The target is a DUF2693 domain-containing protein from Bacteroides, possibly just one domain of it.

Target sequence: MKKTMKNDSCLTVSRRAAIIRQDAEENYGTLLTLGESMRRAYQVEELIDQMRWDNADFCLQRTDGTCLSITGTLTEYEHYFGRPYYENPSNRFLPYYDVHCRKWLTCRVAGIVFGSSVKKN

Starting nanobody (VHH) sequence: EVQLVESGGGLVQPGGSLTLSCAASGFTFSTSLMAWYRQAPGKKRELVAGIKSDGEIYYMDSVKGRFTISRDNAKNSVYLQMNSLRAEDTAVYYCATHEYSRGGGRPSTTIRRLWGQGTLVTVSS

Computed backbone of the complex, before any changes:
């Protein structure tokens, strides 16, 4: 399945950025600029693309400020749920299969930490 | 029992072409995601190209426009056409699929990659 909404990527990214910005303030006490929220939105889309084809490593910031290292994937989403995975940029949550826990979990999109200085827990 | 057998590797000059083949058996090929990975000495295995059962295709950025993945469900085979080869394409290439949980109401047990033996591609002047 081709990714829907690629032709509208600017509007889709802006919607995801707005959700990230709002959720970061509400649940992590973080005030993001528009530019920061847009950058995170692009990084989230890249993570989802990677997970549709392979495992991906990422970190989740918990509300207490600690970070949890995750290896997650979406490669078998359609097999397990009976429908293709469709991105919803208005959704605050991202499903993934946790390779180490061997189960499907969700995380808050605003809680995903990006950057070269992130250390795994 | 799942078997993946790669073939078609060899020595080729830069700018040359090779076609890799992977014969698969022991699973329902027509509904499986099939992929090619490669591993150069001292490096991690990396995803080169993938093809889903519905025909959706992935390529890593460095091979776009040069490599073409395809599948033939009647022959249970997946192919990688490699054109305009470069020295950095030198690696052992692996055909891969995912072992997925059995359906029905059972929880997923494991999603892991299953690999063939690999086929060596050397690009050297």
């Amino acid at each position: 399945m081709k990714k829907t909404m690629k032709n509208d990527s600017c509007l889709t990214v802006s919607r995801r950025a707005a959700i990230i910005r709002q959720d970061a303030e509400e649940n992590y006490g973080t005030l993001l600029t528009l530019g920061e929220s847009m950058r995170r939105a692009y990084q989230v889309e890249e993570l989802i693309d990677q997970m549709r084809w392979d495992n991906a490593d990422f970190c989740l910031q918990r509300t207490d400020g600690t970070c949890l290292s995750i290896t997650g994937t979406l490669t078998e989403y359609e097999h397990y749920f009976g429908r293709p995975y469709y991105e919803n940029p208005s959704n605050r949550f991202l499903p993934y299969y946790d390779v180490h826990c061997r189960k499907w979990l969700t995380c808050r999109v605003a809680g995903i930490v990006f950057g070269s200085s992130v250390k795994k827990n | 029992e799942v078997q993946l057998v790669e073939s078609g590797g060899g020595l080729v000059q830069p700018g040359g072409s090779l076609t890799l083949s992977c014969a698969a058996s022991g699973f329902t090929f027509s509904t499986s995601l099939m992929a090619w990975y490669r591993q150069a000495p001292g490096k991690k295995r990396e995803l080169v190209a993938g093809i889903k059962s519905d025909g959706e295709i992935y390529y890593m950025d460095s091979v776009k426009g040069r490599f073409t993945i395809s599948r033939d469900n009647a022959k249970n085979s997946v192919y990688l056409q490699m054109n305009s080869l470069r020295a950095e394409d030198t690696a052992v290439y692996y055909c891969a699929t995912h072992e997925y949980s059995r359906g029905g109401g059972r929880p997923s047990t494991t999603i892991r990659r299953l690999w063939g033996q690999g086929t060596l591609v050397t690009v050297s002047s």

Numbering runs sequentially along each chain, not by an antibody scheme. The target's site included helix residues R52, W53 and H79, loop residues D54, N55, T75 and E76, and strand residue Y97. All structures and effects on binding were computed, not measured. Each trial made substitutions in the running best, initially the starting nanobody.

## Trial 1: E56F, T110D

In the binder's CDR2, E56 formed a salt bridge with target R52 and touched M1 and W53. In CDR3, T110 grazed target Y97 and R102. Predicted affinity decreased with the pair. The variant could not be placed reliably, but losing the salt bridge may have contributed.

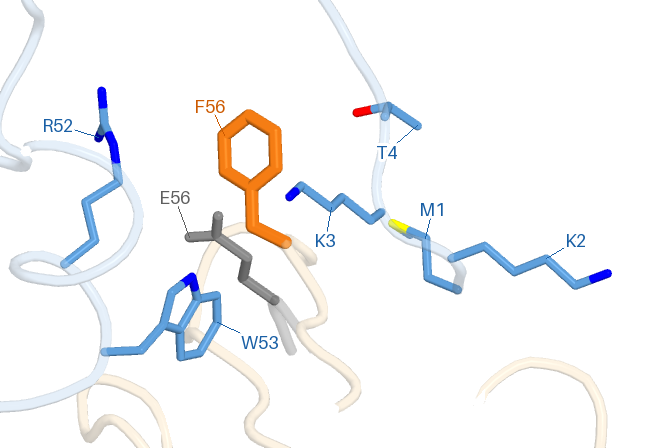
E56F near target R52 and W53, with the old side chain gray, the new one orange and target residues blue. Throughout, dashed lines are the polar contacts of just the one model drawn; the text goes by what most predictions agree on, which may be fewer bonds.

## Trial 2: Y58K, H98F, T109V

Binder Y58 lay against target W53, H98 touched target T75 and hydrogen-bonded to E76, and T109 skimmed target Y97 and R102. The substitutions were predicted to strengthen binding, and all were carried forward.

K58 kept the W53 contact and added a salt bridge to target D49. F98 lost the hydrogen bond but covered target D54, T75 and E76. V109 rested on target Y80 and Y97, with a backbone hydrogen bond to the latter, and binder R102 also reached Y80. Charge pairing and broader nonpolar contact probably helped, though no substitution could be credited alone.

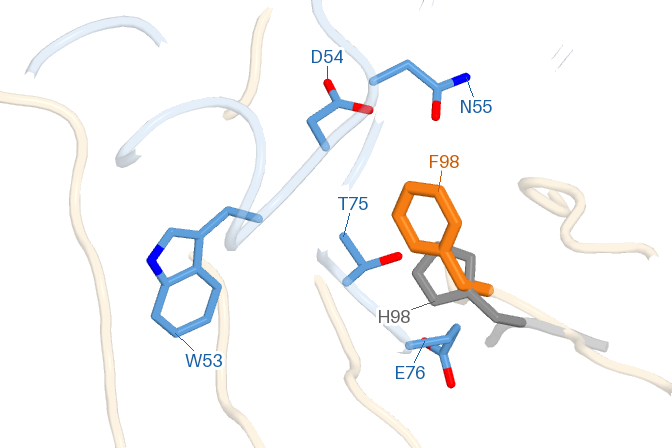
H98F beside target D54, T75 and E76.

## Trial 3: L33I, S101R, I111V

L33 in CDR1 touched target W53 and T75, while binder S101 had no stable partner. I111 met target E76 and Y97, with a backbone hydrogen bond to Y97. Predicted affinity fell sharply, and no dependable complex emerged. Reshaping one aliphatic contact and shortening another may have spoiled the fit.

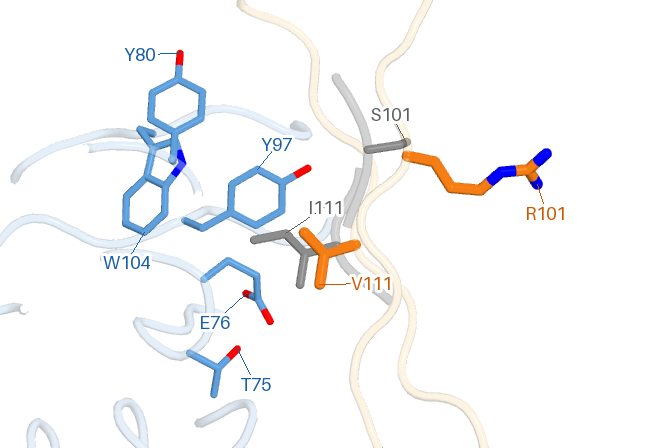
I111V and S101R with target E76, Y80 and Y97.

## Trial 4: Y59F, R102E, V109L

Binder Y59 had no lasting contact. Binder R102 lay on target Y80 and hydrogen-bonded to its backbone, while V109 touched target Y80 and Y97. This set was expected to hurt binding greatly. Its geometry was uncertain, but reversing a charge near an acidic target loop was one plausible cause.

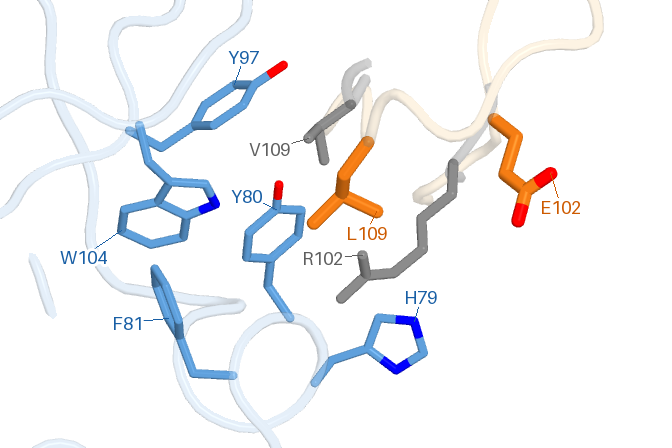
V109L and R102E near target H79, Y80 and Y97.

## Trial 5: G50V, K52L, S101W

Binder G50 brushed target W53, K52 leaned on W53 and hydrogen-bonded to the target R52 backbone, and S101 lacked a steady contact. A large decrease in predicted affinity followed, with no trustworthy placement. Leucine's side chain cannot make that hydrogen bond, and valine may have crowded W53, outweighing any relief of repulsion between binder K52 and target R52.

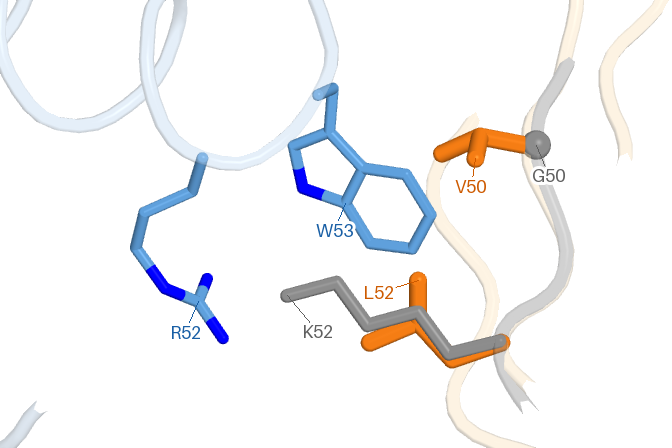
K52L and G50V laid onto the earlier pose, beside target R52 and W53.

## Trial 6: Y100T, V109K

Binder Y100 spanned target E76, H79 and Y80, and V109 sat against target Y80 and Y97. The pair was predicted to diminish binding.

T100 reached only H79, and K109 kept only the backbone hydrogen bond to Y97. Binder P107 replaced binder R102 against Y80, and F98 lost target D54. Reduced packing on the aromatic patch was the likely cost.

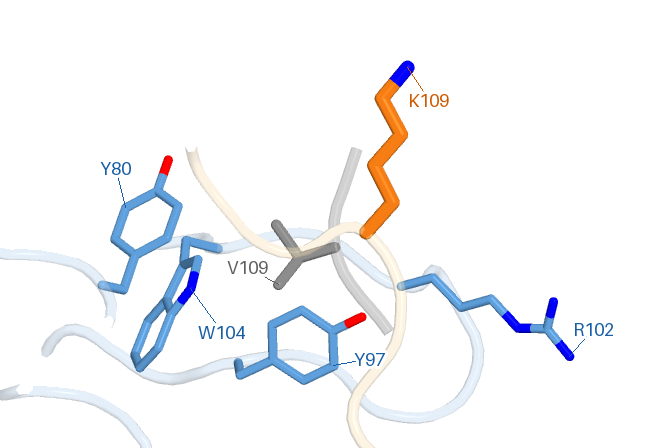
V109K among target Y80, Y97, R102 and W104.

## Trial 7: Y100N, S101N, I111L

Binder Y100 covered target E76, H79 and Y80, S101 had no regular partner, and I111 engaged target E76 and Y97. Predicted affinity decreased.

N100 touched only H79, N101 remained unengaged, and L111 kept its packing without the backbone hydrogen bond. Binder R102 and V109 lost target Y80, and F98 lost target D54. As in trial 6, a small polar residue at 100 seemed to cover too little surface.

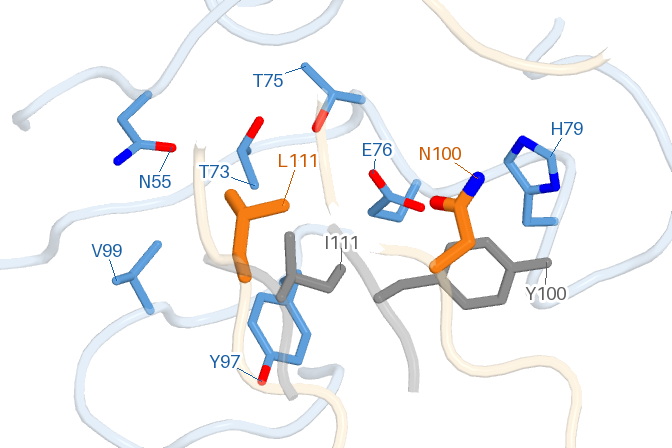
I111L and Y100N near target E76, H79 and Y97.

## Trial 8: L33R, I51L, S101G

Binder L33 rested on target W53 and T75, I51 scarcely reached W53, and S101 made no consistent contact. Binding was predicted to weaken severely. No reliable structure showed why, though a long, charged arginine may have fitted poorly in leucine's place.

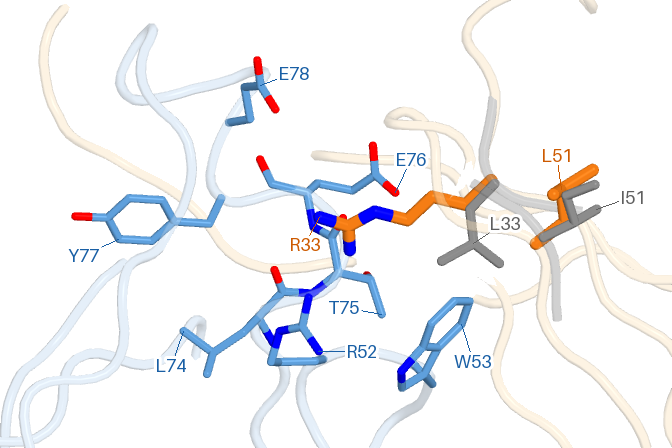
L33R and I51L overlaid on the earlier pose, near target W53 and T75.

## Trial 9: G50R, F98V, Y100F

Binder G50 grazed target W53, F98 covered target D54, T75 and E76, and Y100 met target E76, H79 and Y80. Predicted affinity dropped steeply, leaving the binding mode unresolved. Added bulk at 50 or the missing ring at 98 could have been responsible.

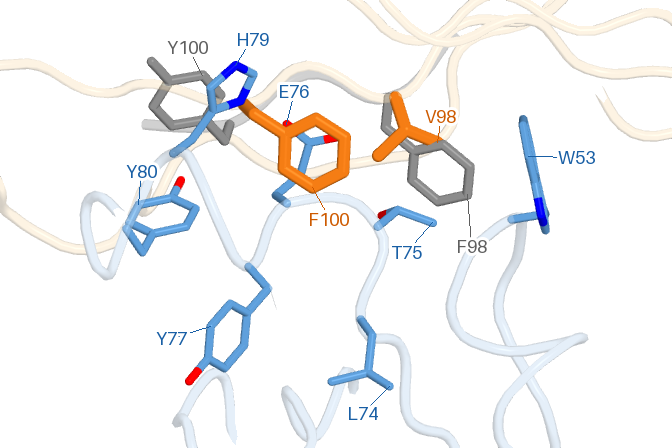
Y100F and F98V on the earlier pose, with target T75, E76, H79 and Y80.

## Trial 10: L33F, K58I, R102M

Binder L33 touched target W53 and T75, K58 engaged target D49 and W53, and binder R102 held target Y80. The combination was expected to hurt binding badly and gave no convincing complex. Possible causes included removal of the D49 salt bridge and crowding at 33.

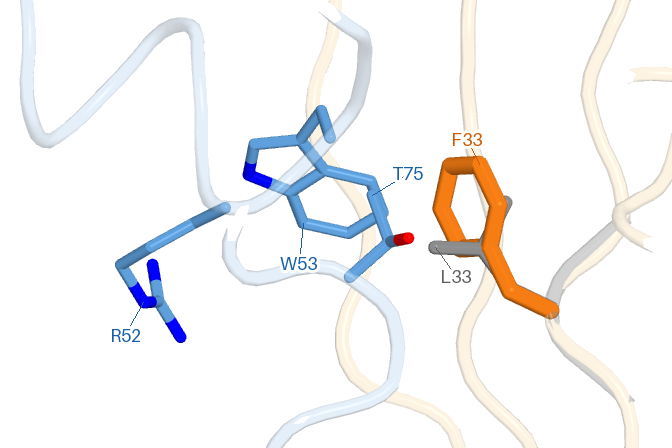
L33F placed on the earlier pose, by target R52, W53 and T75.

## Trial 11: F98Y, R113K

Binder F98 lay across target D54, T75 and E76, while R113 formed a salt bridge with that same D54. Predicted affinity increased, making this the running best.

Y98 preserved the packing and added hydrogen bonds to the side chain and backbone of target N55. K113 retained the salt bridge. The new hydroxyl may have helped, but its effect was not separated from the lysine's.

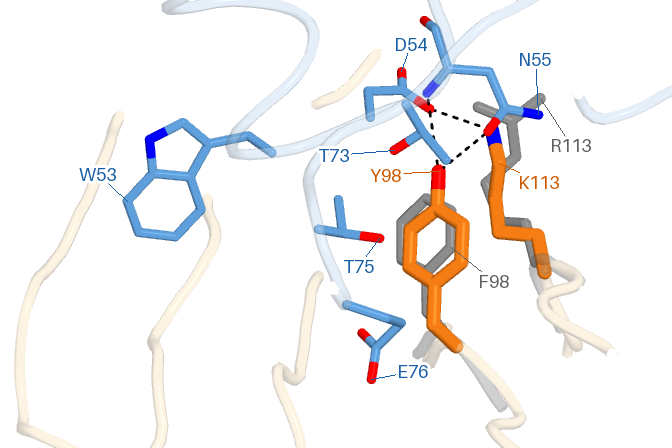
F98Y and R113K beside target D54, N55, T75 and E76.

## Trial 12: L33I, K58V, I111F

Binder L33 contacted target W53 and T75, K58 met target D49 and W53, and I111 now touched target W104 as well as E76 and Y97. These substitutions were predicted to diminish binding greatly. The arrangement was uncertain, but a lost salt bridge and altered shapes at 33 and 111 were plausible costs.

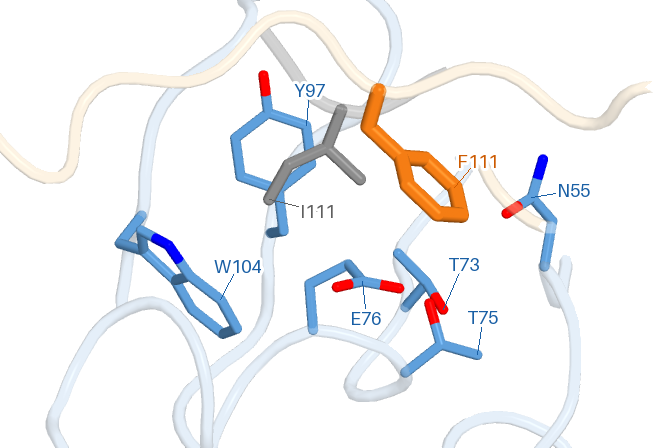
I111F near target E76, Y97 and W104.

## Trial 13: I51L, I57P

Both binder isoleucines made only glancing contact with target W53. Predicted affinity was far lower, with no secure placement. The contacts did not explain this, though proline may have distorted the CDR2 backbone.

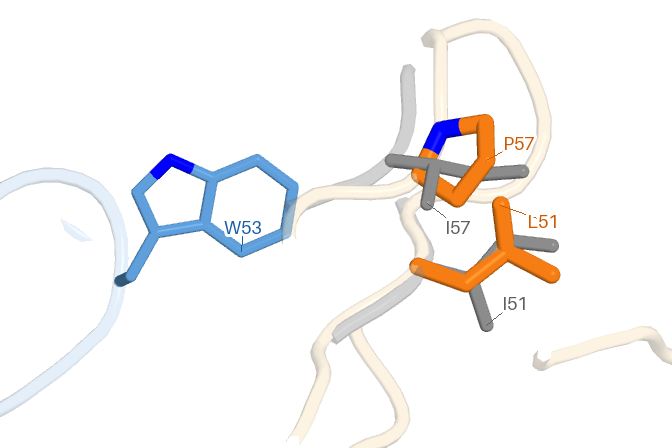
I57P and I51L superimposed on the earlier pose, beside target W53.

## Trial 14: I57T, Y98F, Y100L

Binder I57 skimmed target W53, Y98 hydrogen-bonded to target N55 while covering D54, T75 and E76, and Y100 touched target E76, H79 and Y80. The set was predicted to boost binding and became the running best.

T57 stayed peripheral, F98 kept the packing without the N55 bonds, and L100 reached the same partners as the tyrosine. Those bonds thus appeared dispensable here, and leucine seemed to supply enough nonpolar surface without a ring. The contacts did not reveal the source of the gain.

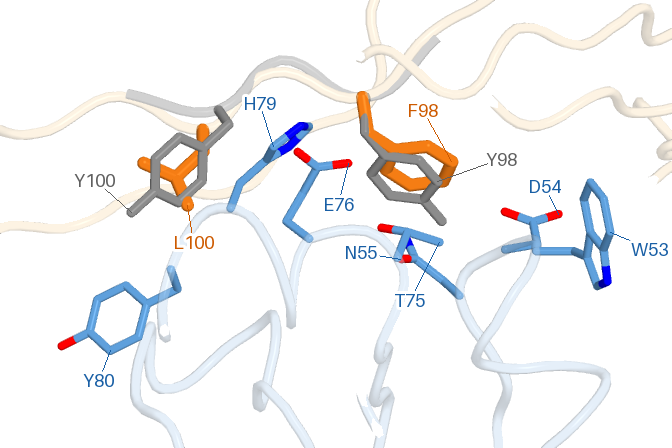
Y98F and Y100L with target N55, E76, H79 and Y80.

## Trial 15: F98H, L100F, V109T

Binder F98 covered target D54, T75 and E76, L100 met target E76, H79 and Y80, and V109 engaged target Y80 and Y97. Predicted affinity decreased substantially.

H98 lost target D54, both F100 and T109 lost Y80, and binder I111 lost target W104, although the backbone bond from 109 to Y97 survived. Greater polarity at 98 and 109, with a different shape at 100, probably loosened the fit.

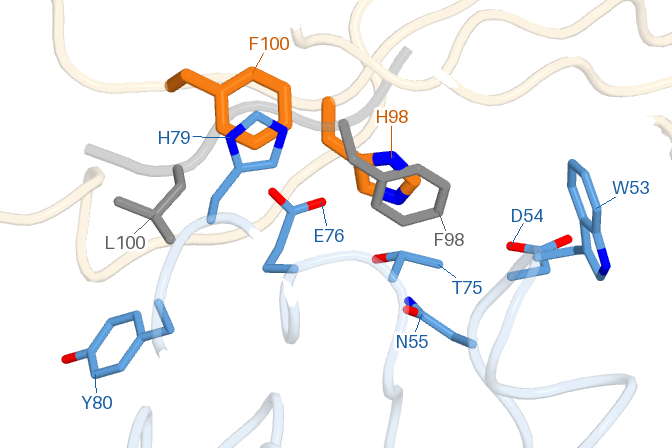
F98H and L100F near target D54, E76, H79 and Y80.

## Trial 16: G50I, L100N

Binder G50 lightly touched target W53, and L100 lay against target E76, H79 and Y80. Much weaker binding was predicted, and no credible complex was found. Crowding at 50 and a small polar residue at 100 were both explanations consistent with earlier trials.

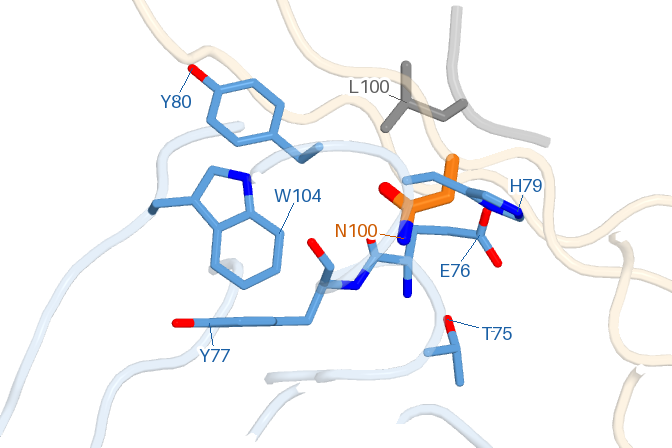
L100N set onto the earlier pose, near target E76, H79 and Y80.

## The final design

The overall best came from trial 14 and carried I57T, Y58K, H98F, Y100L, T109V and R113K. Its predicted binding was far stronger than the starting design's, and its interface was modelled with moderate confidence.

Final sequence: EVQLVESGGGLVQPGGSLTLSCAASGFTFSTSLMAWYRQAPGKKRELVAGIKSDGETKYMDSVKGRFTISRDNAKNSVYLQMNSLRAEDTAVYYCATFELSRGGGRPSVTIRKLWGQGTLVTVSS

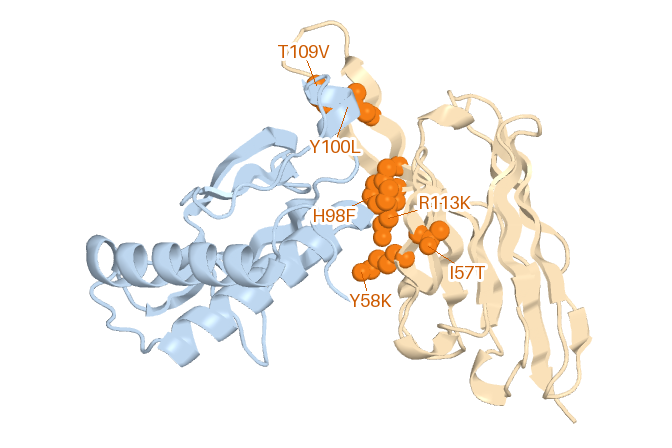
The final complex, with the target pale blue, the binder pale orange and side chains that differ from the start as orange spheres.

Because substitutions came in groups, preferences at single positions remained inferences. Around target W53, the predictions favored leucine at binder position 33, glycine at 50 and a hydrogen-bonding lysine at 52. They also favored complementary charges, with binder E56 facing target R52, K58 facing target D49, and K113 facing target D54, which binder Y37 also hydrogen-bonded.

In CDR3, they favored phenylalanine or tyrosine at 98 over the target's loops, leucine or tyrosine at 100 reaching target Y80, arginine at 102, and valine at 109 and isoleucine at 111 along target Y97. They disfavored sets that added bulk at 50, put proline at 57, removed salt bridges, reshaped 33 or 111, or placed small polar residues at 100.